Side-chain replacements in a minibinder against allophanate hydrolase

The target, from a bacterial allophanate hydrolase: MINNKILLAVNGTLMRGLALNPNMVAAQADFVREAHTAACYRCWSINDNHPGMIRTPGAGGEIALEIWAVPPAGLGEILAKEPAGLCIGKVELSDGSEVLGVLAEPWLVEGQKEITHLGGWRAYTGHFMTI

The starting binder, 74 residues long: QLTKAEEYRIVIRRLRRKLRRAENALAKNNFPRHNPAGREPPGPHDYFSREEVEDMAREIRRAIRRLERKLRAQ

Co-folded model of the target and the binder:
């Protein structure tokens, strides 16, 4: 926790420059740093609208993400606006630390294109910034 | 159907194009956010900071290097 804020890992449209990043700003969240998950996450594109990732012990890869500092009330605000099938749980980072992060329920990823091998949403879509 | 190698090449090419745009923005010191509606003149919050663009360029370079390693392993 930083200044009564909670670290939240995001790997999709909540990231800087992407479509739902205004929801992070509205929740008074602050960008902290870039990071990656530990090498145990699988990631899918959900109808090319947003990703979903799931911890898969013994499999998967490292998925690129951003760490944001979120006021506790902001977590509820962010989650309430997230697409159905996304949730918040505990995410292991490549440095071995644990933070809260956006994950997917298993039903959401059924039949979707897996993008684990590409390393995440920005690499898959090419959406780093809208410049 | 694309092979993994073909998919890596397509993604790498697209990322190199994005990297060049970020590098051009840094050279011009001009960082507008995307405004698809185009309805208003940009305000201060309609720009990325230089640090944000520098961070993004680094992230793109890392993504390219990771994909190039995977491509070579094919």

The binder presents two helices and the loop between them. They cover a largely nonpolar stretch of the target, including His117, Leu118, Phe128, Met129 and Ile131, bordered by the charged Arg16, Glu34, Glu62, Lys113 and Arg122. All structures and outcomes come from computing and comparing interfaces, and none is measured. Each trial makes replacements in the parent sequence, meaning the best binder so far, and is judged against it.

In trial 1, variant Asp55Tyr/Ile60Leu/Leu67Arg is predicted to be strongly affinity-lowering. In the parent sequence, Asp55 forms a salt bridge with target Arg16, while Ile60 and Leu67 rest on target Phe128 and Leu118. The variant cannot be placed reliably. Losing a charge pair and putting a charge beside a leucine are both plausible costs.

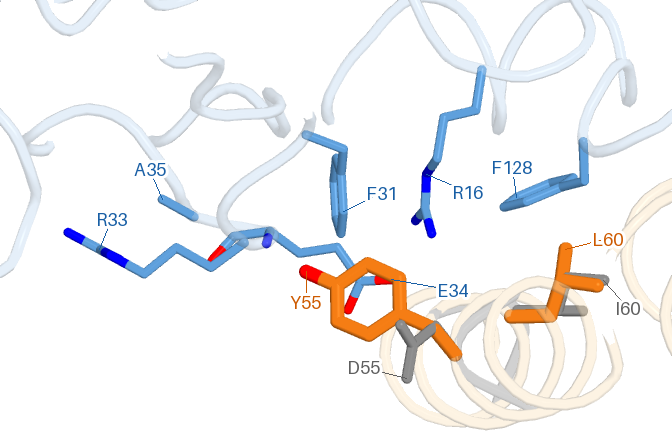
Asp55Tyr and Ile60Leu on the earlier pose, with old side chains gray, new ones orange, and target residues, including Arg16 and Phe128, blue. In every panel, a dashed line is a polar contact in that particular model; the description keeps to bonds found in a majority of the models.

According to the prediction for trial 2, the Tyr8Glu/Ala25Asp/Phe48Ile variant binds worse than the parent sequence. The binder sits differently: position 8 leaves target His117 and Leu118 for Phe128, and positions 25 and 48, both formerly against target Ile131, make no lasting contact. Two new acids and two lost rings probably suit this nonpolar surface poorly.

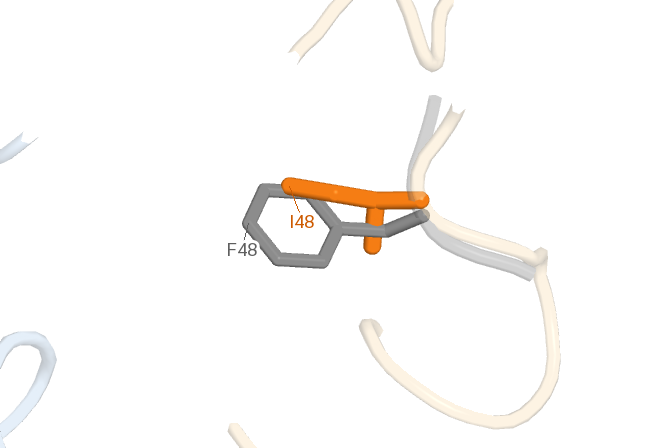
Phe48Ile, with the old binder laid onto the new pose.

For Ile60Ala, trial 3 computes much weaker binding. Ile60 lies against target Phe128, and with alanine no dependable pose emerges. A lone methyl group presumably cannot fill the space beside that ring.

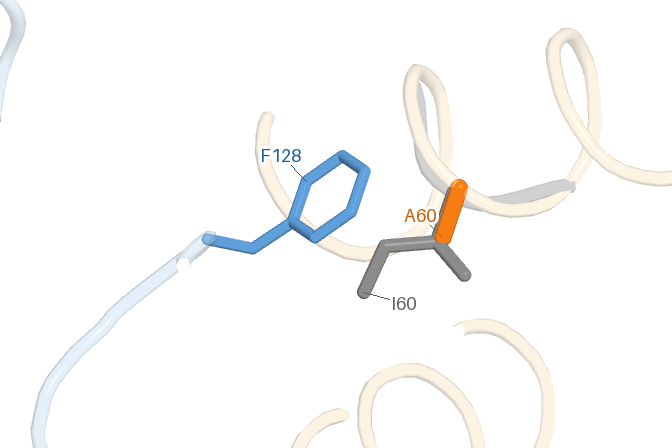
Ile60Ala on the earlier pose, beside target Phe128.

In trial 4, Lys18Met is predicted to lower affinity sharply. Lys18 only grazes target Gly126, whereas the methionine meets target His117, Leu118 and Gly119 in a shifted pose. New contacts need not help when the rest of the binder moves with them.

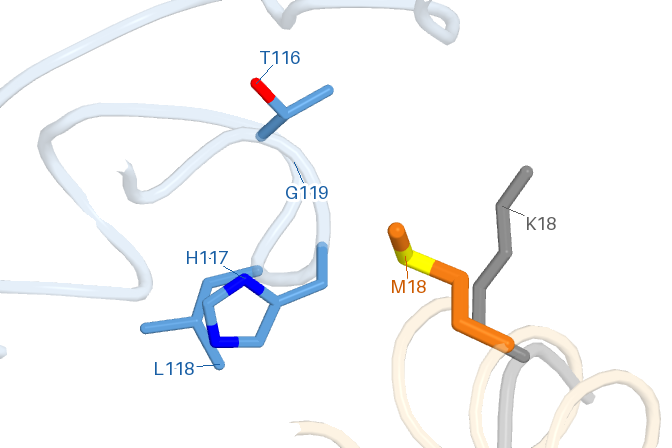
Lys18Met near target His117, Leu118 and Gly119, with the old binder laid onto the new pose.

The Ala63Phe variant of trial 5 is modelled as binding better than the parent sequence. Alanine hardly reaches target Phe128, but phenylalanine contacts it along with target Ala64, Arg122 and Ala123, apparently filling an empty hollow. Binder Glu59 also gains a salt bridge to target Arg16. The replacement is carried forward.

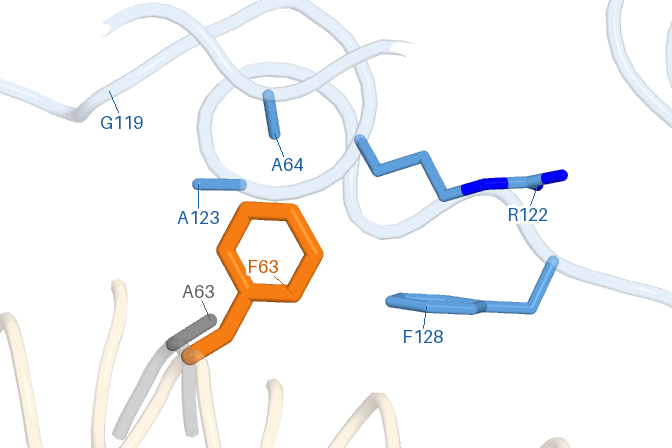
Ala63Phe among target Ala64, Arg122, Ala123 and Phe128.

For Tyr8His/Leu15Trp/Ala25Ile in trial 6, computed binding is far weaker. Binder Tyr8 normally covers target His117 and Leu118, and binder Leu15 meets target Phe128. Tryptophan may crowd that ring, but with three replacements and no trustworthy pose, the cause stays open.

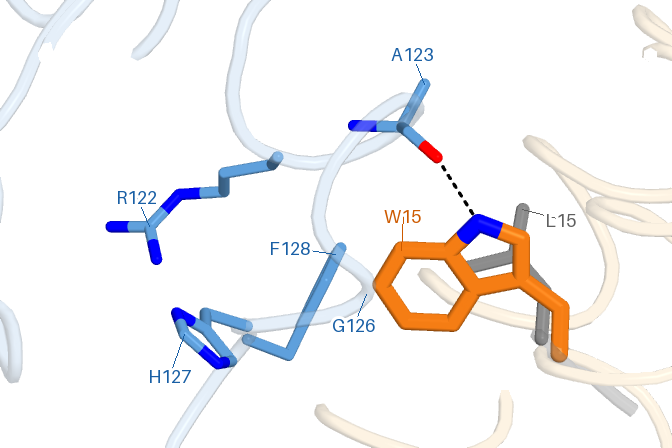
Leu15Trp near target Arg122, Ala123 and Phe128.

In trial 7, variant Arg33Ile/Arg66Glu/Leu67Gln is predicted to be strongly affinity-lowering. Binder position 33 stays peripheral. Position 66 loses a hydrogen bond to target His36 and a salt bridge to target Glu62, which a glutamate could repel. Position 67 trades nonpolar packing against target Leu118 for a hydrogen bond to its backbone, possibly a poor exchange.

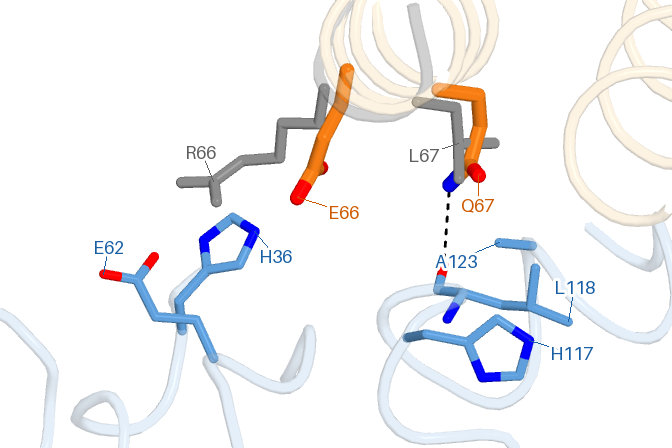
Leu67Gln and Arg66Glu with target His36, Glu62 and Leu118.

According to the prediction for trial 8, Lys18Gly binds far worse than the parent sequence. Lys18, which by now hydrogen-bonds to the backbone of target Gly126, gives way to a residue with no stable contact. Binder Arg14 also loses its bond to target Ala123, perhaps because flexible glycine loosens the first helix.

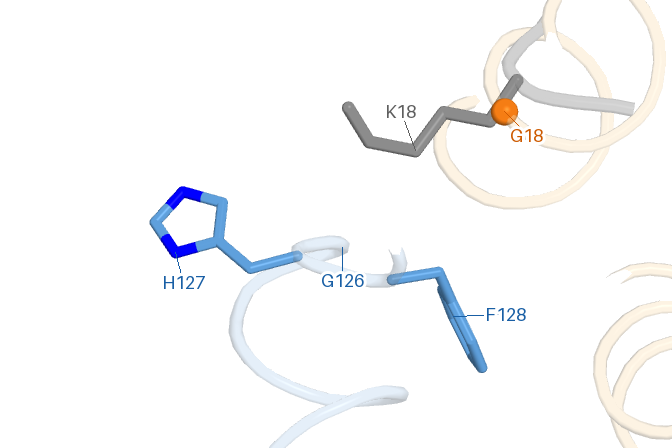
Lys18Gly beside target Gly126, His127 and Phe128.

For Arg21Asp/Glu52Asp/Glu59Arg, trial 9 computes much weaker binding. Binder position 21 loses its hydrogen bond to the backbone of target Ile131, and position 52 moves from target Met129 to Ile131. The new Arg59 pairs with target Glu34, but forfeits salt bridges to target Arg16 and Arg122 and brings a like charge near Arg16. That reversal is a likely contributor.

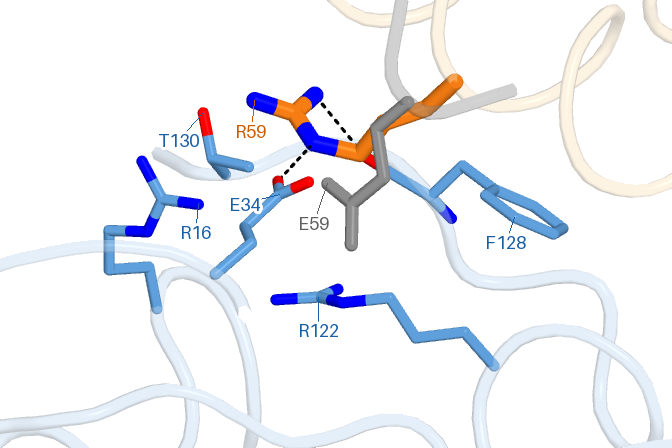
Glu59Arg among target Arg16, Glu34, Arg122 and Phe128.

In trial 10, variant Arg21Glu/Arg66Gln is predicted to be affinity-enhancing. Position 21 gives up its bond to target Ile131, and position 66 its bonds to target His36 and Glu62. Meanwhile binder Arg62 gains a hydrogen bond to His36, and binder Ala25 settles against Ile131. These contacts do not clearly explain the gain. Both replacements enter the parent sequence.

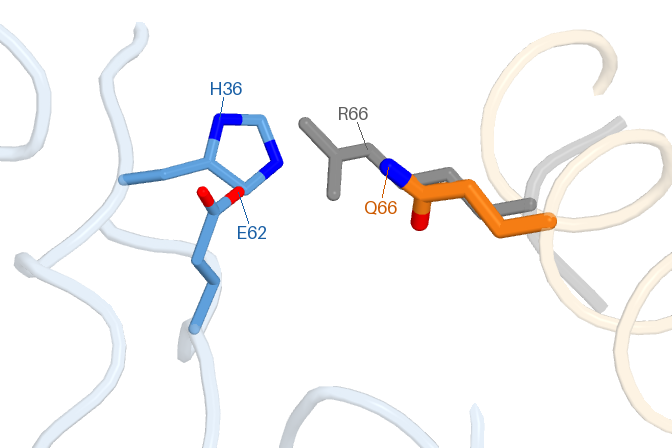
Arg66Gln with target His36 and Glu62.

The Lys4Tyr/Glu7Asp variant of trial 11 is expected to bind far worse than the parent sequence. Tyrosine touches target His117, as lysine does. Aspartate keeps a hydrogen bond to His117 but loses glutamate's salt bridge with target Lys113 and its packing against His117 and Leu118. Being one carbon shorter, it may lack the reach.

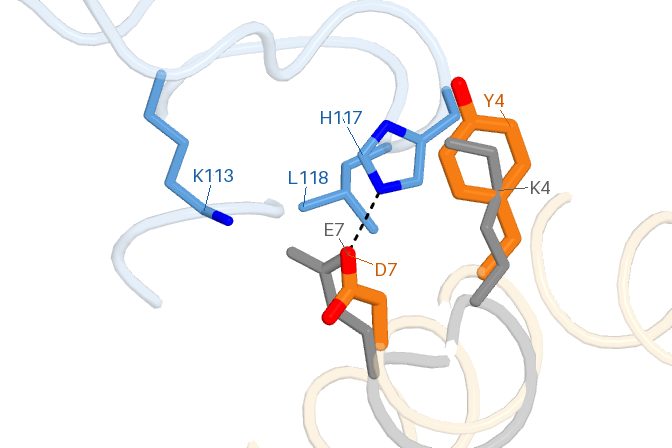
Glu7Asp and Lys4Tyr with target Lys113, His117 and Leu118.

For Asn30Leu/Arg62Tyr in trial 12, computed binding is essentially unaltered. Binder position 30 contributes little contact in either form, and tyrosine reproduces arginine's hydrogen bond and packing with target His36, which may explain the tolerance. Neither replacement is kept.

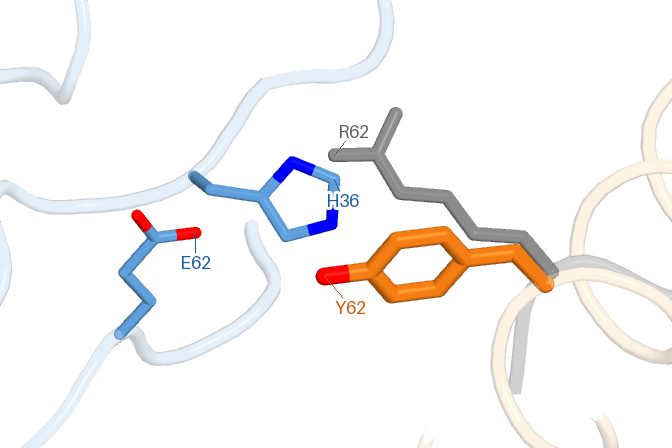
Arg62Tyr with target His36 and Glu62.

In trial 13, variant His34Arg/Met56Phe/Gln66Arg is predicted to enhance affinity. Binder position 34 still only brushes target Thr130. Phe56 keeps methionine's contacts with target Phe128 and Met129 and adds Arg16, whose charge can interact favorably with a ring. The restored Arg66 again pairs with target Glu62. The credit cannot be divided, and all three are carried forward.

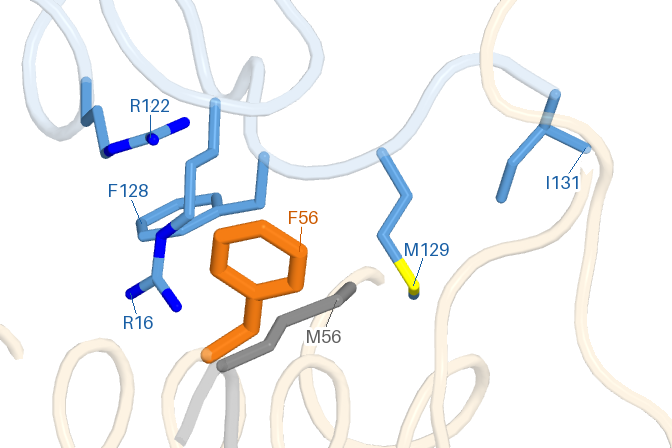
Met56Phe among target Arg16, Phe128 and Met129.

According to the prediction for trial 14, Phe48Leu binds worse than the parent sequence. From the binder's loop, phenylalanine spans target Gly17 and Met129, while leucine reaches only Met129. Nonpolar character alone seems insufficient without the ring's breadth.

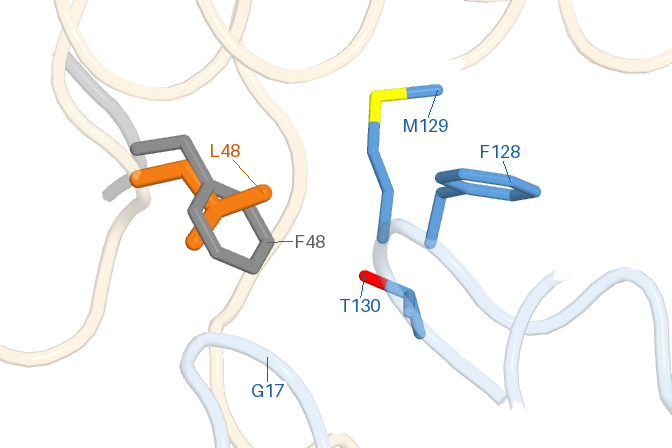
Phe48Leu near target Gly17 and Met129.

For Glu59Gln, trial 15 computes about the same binding. The salt bridge to target Arg122 disappears, but a close approach of like charges with target Glu34 becomes a hydrogen bond. The effects may cancel, and the parent sequence keeps glutamate.

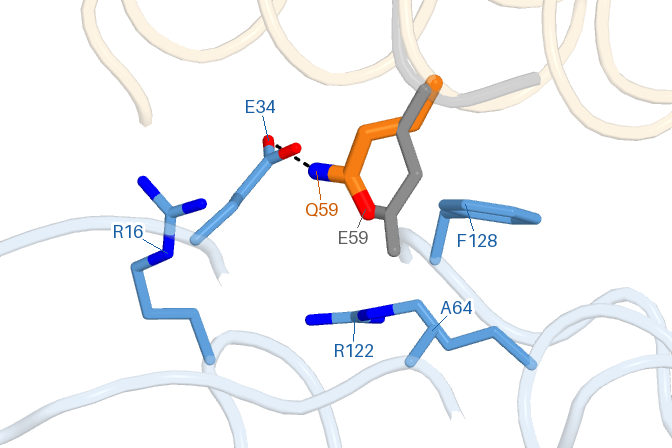
Glu59Gln with target Glu34, Arg122 and Phe128.

In trial 16, variant Lys18Trp/Pro36Gln/Ile60Met is predicted to lower affinity greatly. Tryptophan adds a hydrogen bond to the backbone of target Gly126, position 36 moves from target Thr130 to Ile131, and methionine still meets target Phe128. The contacts do not account for so large a loss.

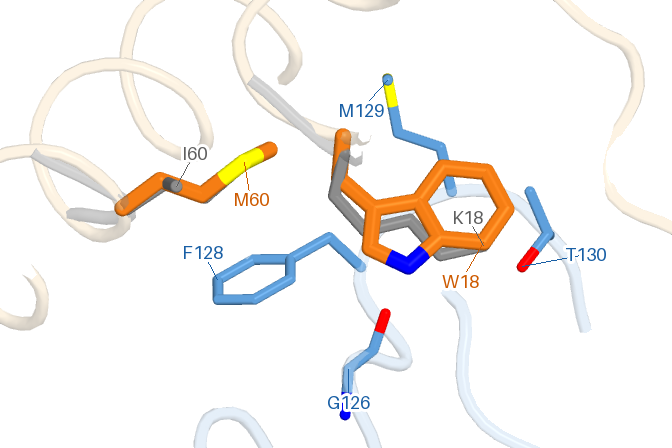
Lys18Trp and Ile60Met with target Gly126 and Phe128.

The Lys18Arg/Phe48Tyr/Phe56Met variant of trial 17 is modelled as binding worse than the parent sequence. Arginine and tyrosine form hydrogen bonds to the target backbone at Gly126 and Thr130, but position 48 loses target Gly17 and position 56 loses target Arg16. The new bonds apparently fail to repay the lost packing.

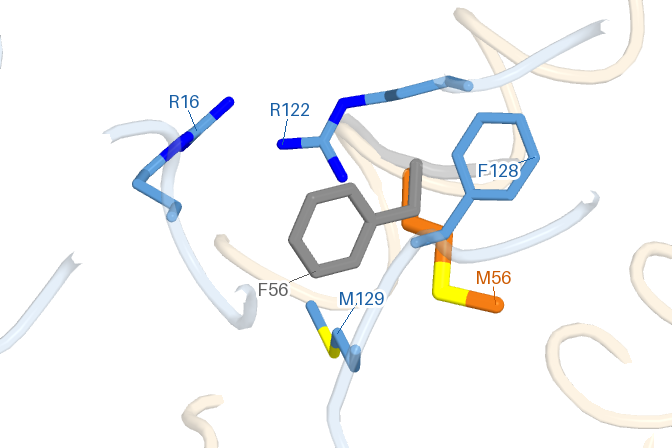
Phe56Met near target Arg16, Phe128 and Met129.

The best design is that of trial 13, predicted to bind far better than the start, with a confidently modelled interface. It carries Arg21Glu, His34Arg, Met56Phe and Ala63Phe, with position 66 back to arginine.

Its sequence: QLTKAEEYRIVIRRLRRKLREAENALAKNNFPRRNPAGREPPGPHDYFSREEVEDFAREIRRFIRRLERKLRAQ

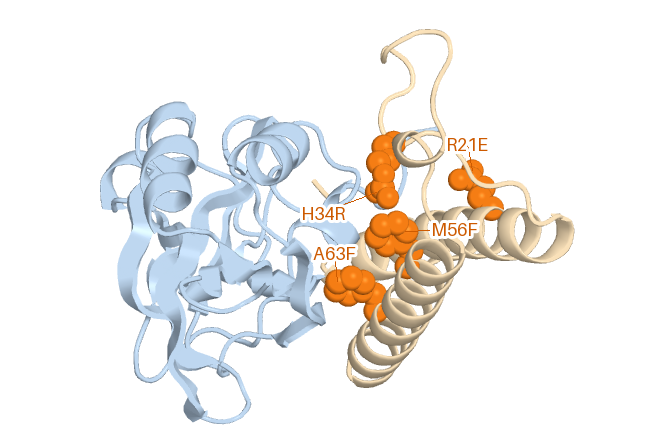
The final complex, with the target pale blue, the binder pale orange, and side chains that differ from the start as orange spheres.

The predictions favor a binder that surrounds target Phe128 with sizeable nonpolar side chains: Leu15, Phe56, Ile60 and Phe63. Single replacements support the last two directly, as they do the ring of binder Phe48 across target Gly17 and Met129. Binder Tyr8, Val11 and Leu67 form a second nonpolar patch over target Leu118.

Around these patches, the favored design pairs binder Glu7, Asp55 and Arg66 with target Lys113, Arg16 and Glu62, respectively, though none of these pairs is tested alone. Binder position 59 accepts glutamate or glutamine, and position 62 appears to accept arginine or tyrosine. Lys18 is best retained, since every variant replacing it fares worse, for reasons its slight contact leaves unclear. The predictions argue against shrinking binder positions 48 and 60 and, less directly, against shortening Glu7, reversing the charge at 59, or making 67 polar.